Variants of a nanobody designed against an Eikenella DUF2188 domain-containing protein

The target is a DUF2188 domain-containing protein from Eikenella.

Target sequence: MKTIYLAQAFAFEVKKGKATKKLLNEQPIQYASADQAISRARRMAETKAGAIAIAQQYDEATGEAGDYEVLWQGGTLPQGLVED

Starting nanobody, numbered sequentially along the chain: EVQLVESGGGVVQPGGSLRLSCAASGFAVSRAVMYWYRQAAGIERELIASISRKGKTDYVDSVKGRFTISRDNSENTMYLQMNSLRAEDTGLYYCAALGIIRRDGIAGLRYYWGQGTLVTVSS

Here is the predicted structure of the unmutated complex.
Amino acid sequence: MKTIYLAQAFAFEVKKGKATKKLLNEQPIQYASADQAISRARRMAETKAGAIAIAQQYDEATGEAGDYEVLWQGGTLPQGLVED
Amino acid sequence: EVQLVESGGGVVQPGGSLRLSCAASGFAVSRAVMYWYRQAAGIERELIASISRKGKTDYVDSVKGRFTISRDNSENTMYLQMNSLRAEDTGLYYCAALGIIRRDGIAGLRYYWGQGTLVTVSS
């Protein structure tokens, strides 16, 4: 098992210069540490609809993604992504 | 390789029932948020139901009480039980997943979509 850290933003779709309520995911960025991922996600949330920082477990033997932990969240995120 | 394959669509009379299946491969359904969307002709695809990683469900008002989203982790399959069907339920039904998958060396949350299964409620 190997842990990777990532931050990812979500932005509202813009049609004809007007934002809709549809969220589009943006390209994830991987970081060397949890603190870097959190810091970057906080900055993303300043200008984007929302952002999330995640610690993801990855099984190198099977290539399958394991569980993940939400390190930080802010703003508007897709329905169901963050558990209560 | 991530793949979602819907099945179970068909023609049904108003008031009838159908059960849609979404078989997943390349990830565990328990590790993604899973969704059902539908698309009527000439309309953008709309979200109608979701199930979170821990099993919390949510529905749009137009289907509450008639549709039930569920999943079977051992079969790696999500379902949509549709009861009391109406003509306005006619459309192409898609399953979707939002999960963390490593692709081309890049890990992150990604949406994955099936091809859709057609439901026709004929009056």

All structures and binding outcomes below come from computation, and none is measured.

I100T+A107M, in CDR3 of the binder, is predicted to be favorable. I100 rests against target I54, Q56 and Y68, whereas T100 keeps the last two and adds a hydrogen bond to the backbone of target G66. A107 only grazes target I4, L6 and P28, while the longer methionine settles against I4, L6 and Q30. Either the polar contact or the fuller hydrophobic packing could be responsible, and the double mutant becomes the current lead.

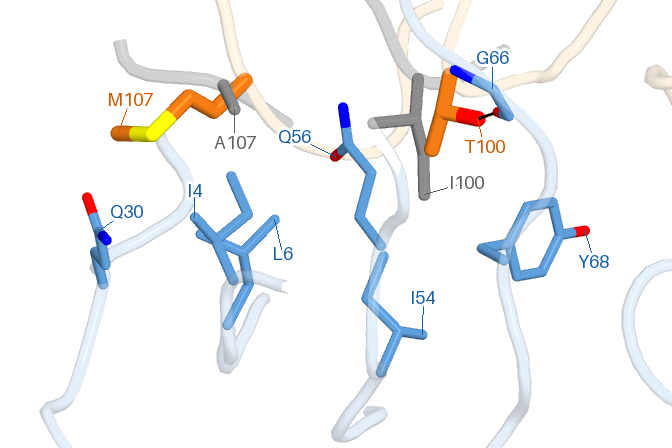
I100T+A107M near target I4, L6, Q56, G66 and Y68, with old side chains in gray, new ones in orange and target residues in blue. Only one of the repeated predictions is pictured each time, with dashes for its possible hydrogen bonds; the text counts only contacts that most of the models share.

If the current lead is edited by T100I+R103P, it is expected to bind less strongly. The restored isoleucine lacks the hydrogen bond to target G66 and finds no stable partner. Binder R103 lies against target E64, but proline only brushes Y58 and G63. Loss of the hydroxyl and stiffening of the loop are both plausible causes, and neither replacement is kept.

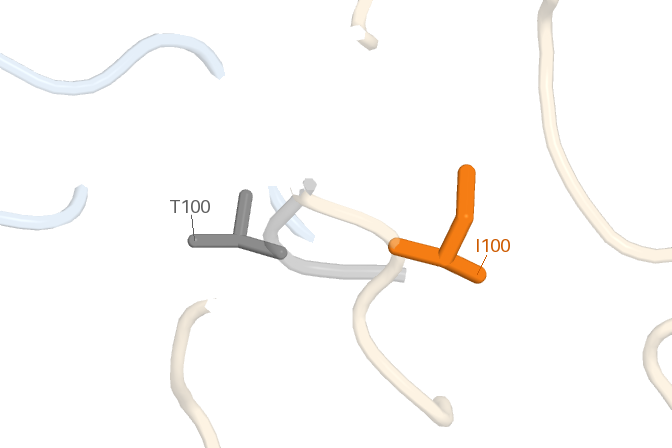
T100I, with the old binder laid onto the new pose and no target residue near enough to be drawn.

When R102A is put into the binder, predicted affinity rises. The arginine hardly reaches target A65, whereas A102 forms a backbone-to-backbone hydrogen bond with it, and binder R31 gains a salt bridge to target D67. Removing a long, little-used side chain may let the main chains approach. R102A joins the current lead.

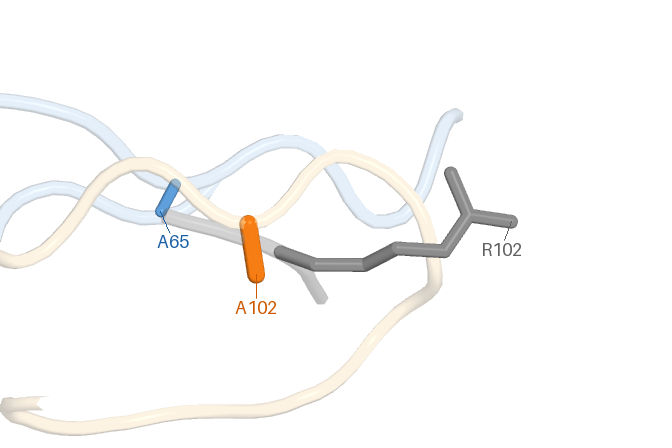
R102A beside target A65.

According to the prediction, the R53M+T100H mutant binds far worse than the current lead. In CDR2, M53 still lies against target Y68 but loses the arginine's hydrogen bonds to its side chain and backbone. H100 bonds to target Q56 while giving up G66 and Y68, and the salt bridge from binder R31 to target D67 disappears. Both replacements disturb the same region, so the loss cannot be assigned to either, and both are dropped.

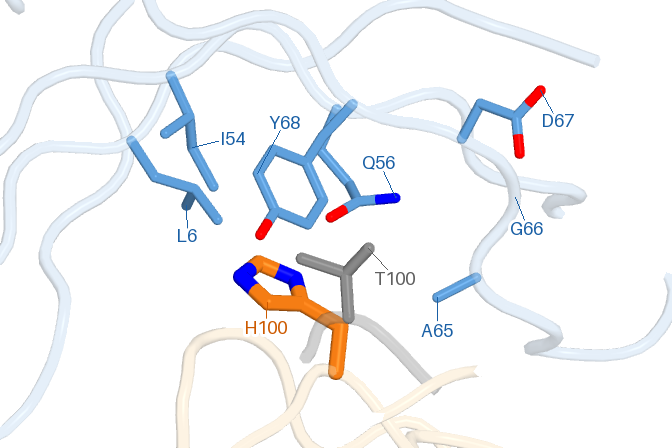
T100H among target Q56, A65, G66, D67 and Y68.

D58N has essentially no predicted effect on binding. Aspartate and asparagine both sit against target Q79, which suggests that the charge is dispensable at this CDR2 position. Binder S50 loses its hydrogen bond and packing with the same glutamine at no evident net cost. The current lead keeps D58.

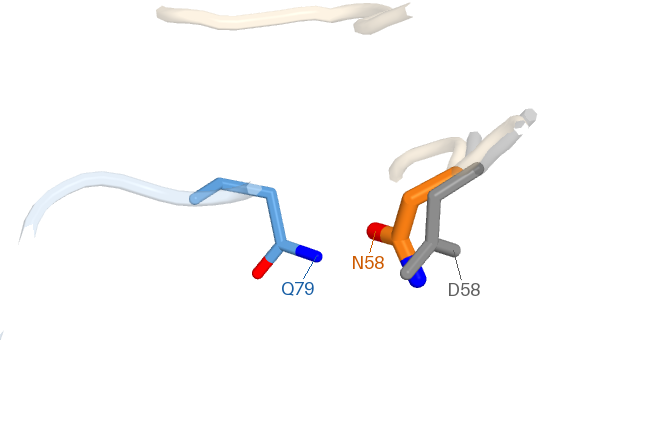
D58N beside target Q79.

If the binder is edited by R53D alone, it is expected to bind far less strongly. R53 lies along target Y68, hydrogen-bonds to it and uses its own backbone to bond to target E83, whereas aspartate holds no lasting contact. The short acid probably cannot reach the tyrosine, and it may be repelled by target D67 and E83. R53 stays.

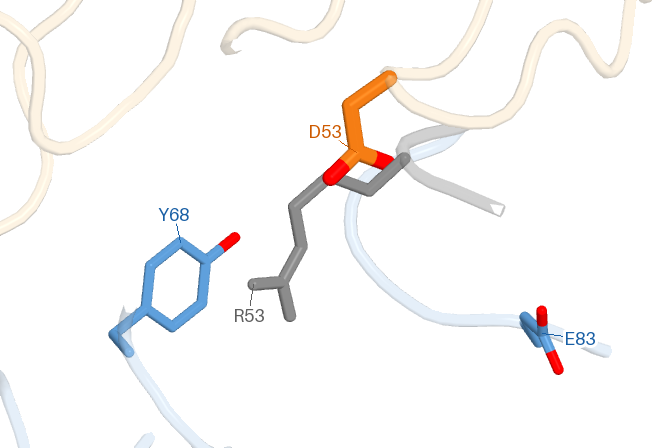
R53D with target Y68 and E83.

With S52D+L98F in the binder, modelled affinity falls sharply. S52 in CDR2 touches target G80 and hydrogen-bonds to E83, while aspartate loses both contacts and brings a negative charge next to that glutamate. In CDR3, F98 retains the leucine's contacts with target P78 and L81 and adds F10. Repulsion is a likely explanation, although crowding by the ring cannot be excluded. The pair is set aside.

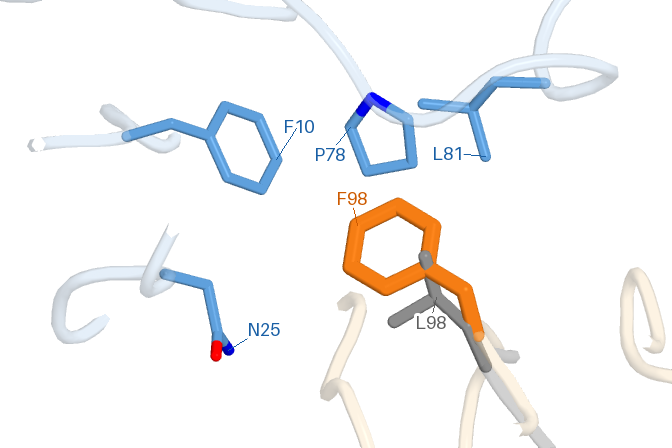
L98F among target F10, N25, P78 and L81.

The S52N mutant is predicted to bind about as well as the current lead. Asparagine stays against target G80 but lacks the serine's hydrogen bond to E83. Binder R53 meanwhile trades its backbone bond to that glutamate for a salt bridge, which may compensate. Tolerance of a neutral amide is consistent with charge being the difficulty for aspartate here. S52 is retained.

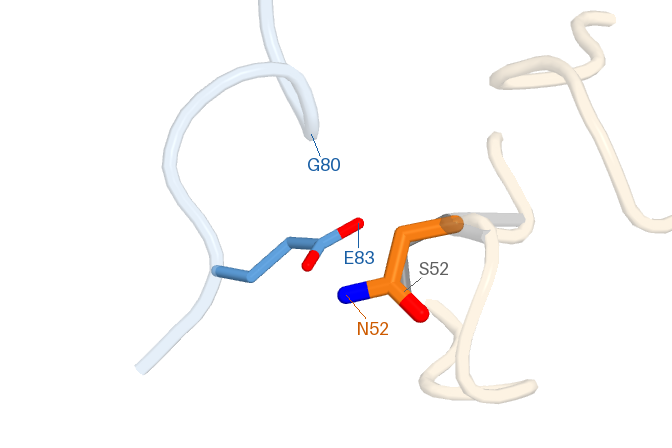
S52N with target G80 and E83.

V33H+T100W is computed to be strongly unfavorable. In the current lead, V33 of CDR1 sits against target G80 and L81, and T100 fits beside target Q56, G66 and Y68. The mutant cannot be placed reliably on the target, so its contacts offer no explanation. One or both rings may be too large for these sites, and neither is carried forward.

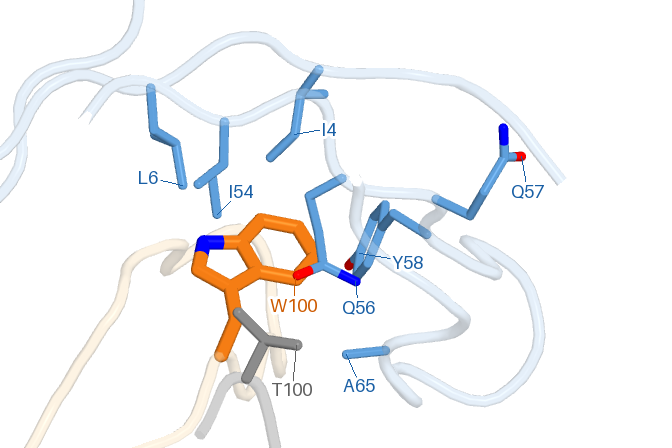
T100W with target I4, L6, I54, Q56, Y58 and A65.

If edited by M107D+Y111H, the binder is expected to hold the target less strongly. M107 covers a hydrophobic patch formed by target I4, L6 and Y58, whereas aspartate leaves it and only skims P28 and Q56. Later in CDR3, H111 exchanges the tyrosine's packing against target N25 for a hydrogen bond. The uncovered patch seems the likelier cause, though the replacements are not tested separately. The current lead is unchanged.

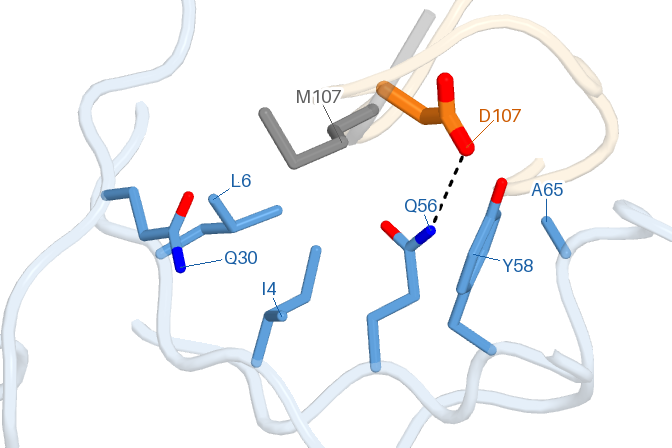
M107D near target I4, L6, Q56 and Y58.

When G99L+Y111T is put into CDR3, predicted affinity rises. T111 hydrogen-bonds to target N25, where the tyrosine simply leaned against it. Neither glycine nor leucine at binder position 99 has a persistent target contact, so any contribution is presumably indirect, perhaps through loop shape. Binder T100 gains a hydrogen bond to target Q56 and binder M107 also meets that residue, although R31 loses its salt bridge to target D67. Both replacements enter the current lead.

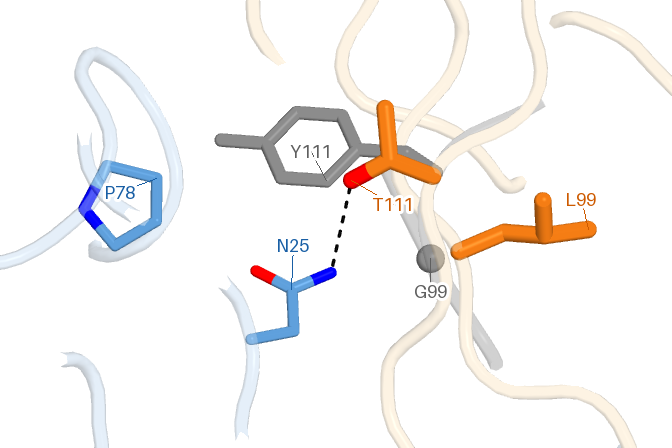
G99L+Y111T with target N25 and P78.

According to the prediction, the T100D mutant binds far worse than the current lead. Aspartate still touches target Q56 but loses the threonine's hydrogen bond to it and the packing against target Y68. Binder M107 also parts from target Q56, Y58 and A65. Since the two side chains are similar in size, the penalty may come from partly burying a charge. T100 stays.

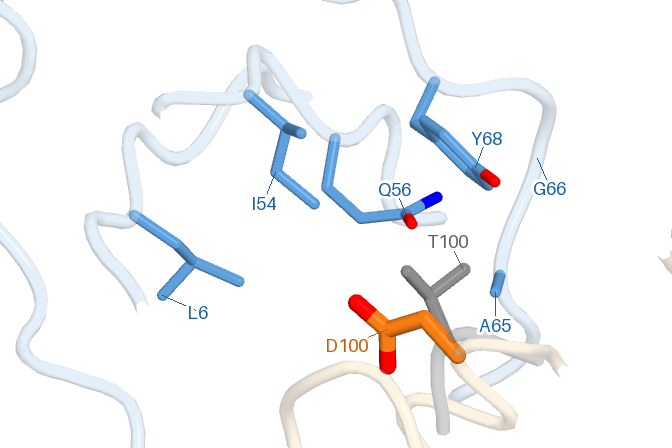
T100D among target I54, Q56, A65, G66 and Y68.

S50A+L109N is predicted to be highly unfavorable. S50 in CDR2 hydrogen-bonds to target Q79, while L109 in CDR3 nestles against target I54 and L81 and bonds through its backbone to Q8. No dependable bound arrangement emerges for the mutant. Because the serine's contacts also vanish in the neutral D58N and S52N mutants, suspicion falls more on the loss of the hydrophobic leucine, but this is not isolated. Neither replacement is kept.

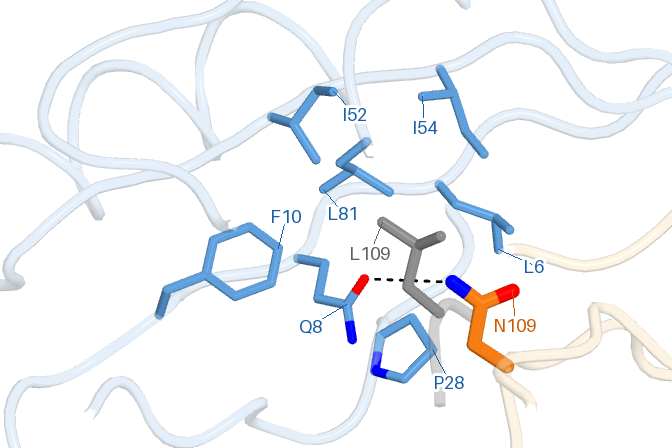
L109N among target Q8, F10, I52, I54 and L81.

If the current lead is edited by T100F, it is expected to bind much less strongly. The ring meets target L6, Q56 and A65, but the hydrogen bond to Q56 and the contact with Y68 are gone. Binder R31 and M107 both lose touch with target A65, suggesting that the added bulk displaces other parts of the binder. Threonine is again retained.

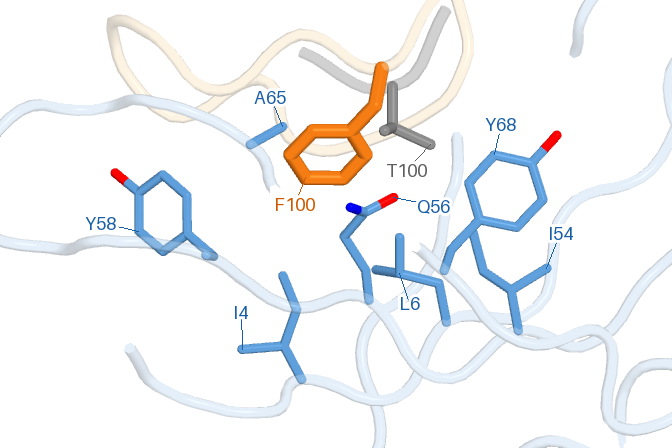
T100F among target L6, Q56, A65 and Y68.

When S50R+R53G is put into CDR2, computed affinity falls steeply. Glycine removes the side chain that engages target Y68, and arginine puts a long, charged group where a small serine meets target Q79. The mutant's position on the target is too uncertain to read new contacts, so either change could be responsible. The pair is dropped.

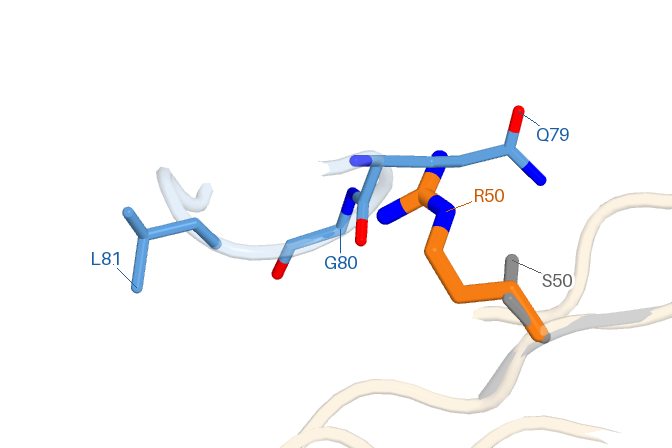
S50R near target Q79, G80 and L81, with the mutant laid onto the earlier design's pose.

The M107L mutant is predicted to bind much like the current lead. Leucine preserves the methionine's contacts with target L6, Q56 and Y58 and exchanges A65 for I4. This patch appears to accept either sizeable aliphatic side chain, and M107 remains.

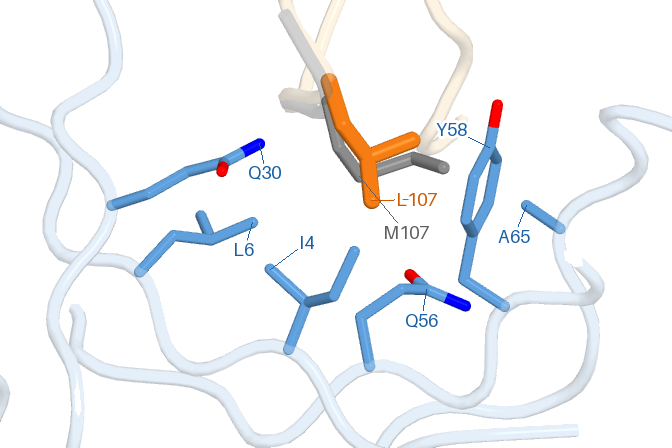
M107L among target I4, L6, Q56, Y58 and A65.

The best design overall carries G99L+T100 in adjacent CDR3 positions, and its full set of replacements is G99L+I100T+R102A+A107M+Y111T. It has a confidently modelled interface and is predicted to bind far better than the starting nanobody.

Final sequence: EVQLVESGGGVVQPGGSLRLSCAASGFAVSRAVMYWYRQAAGIERELIASISRKGKTDYVDSVKGRFTISRDNSENTMYLQMNSLRAEDTGLYYCAALLTIARDGIMGLRTYWGQGTLVTVSS

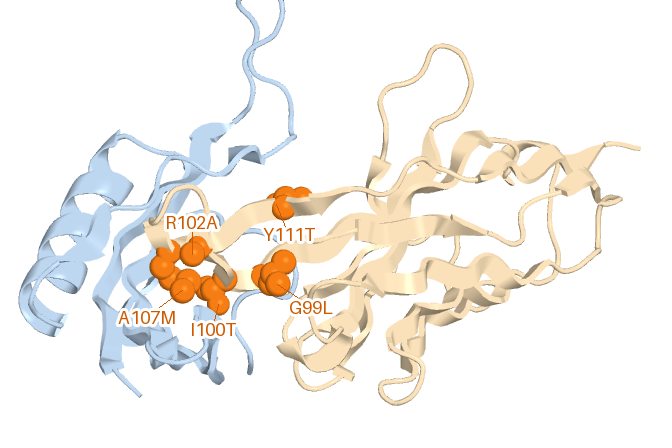
The whole final complex, with the target in pale blue, the binder in pale orange and the side chains that differ from the start as orange spheres.

Against this target, the predictions favor a CDR3 that combines aliphatic packing with small hydrogen-bonding side chains. Binder position 107 suits methionine or leucine against target L6 and Y58, while binder L98 and L109 cover target P78, L81 and I54. Threonine is the preferred residue among those tried at binder position 100, beside target Q56 and Y68. Alanine is favored over arginine at 102, and T111, which bonds to target N25, is favored together with L99.

In CDR2, the predictions favor R53 against target Y68 and a small neutral residue at 52 near target G80 and E83, while 58 accepts aspartate or asparagine. Binder V33, Y35, L47 and S50 line target Q79 and G80, and binder K56 pairs with target D84. The clearest things to avoid in the binder are aspartate at 53 or 100 and phenylalanine at 100. With less certainty, the double mutants also argue against other rings at 100, acids at 52 or 107, a polar residue at 109, proline at 103, methionine or glycine at 53, and added bulk at 33, 50 or 98.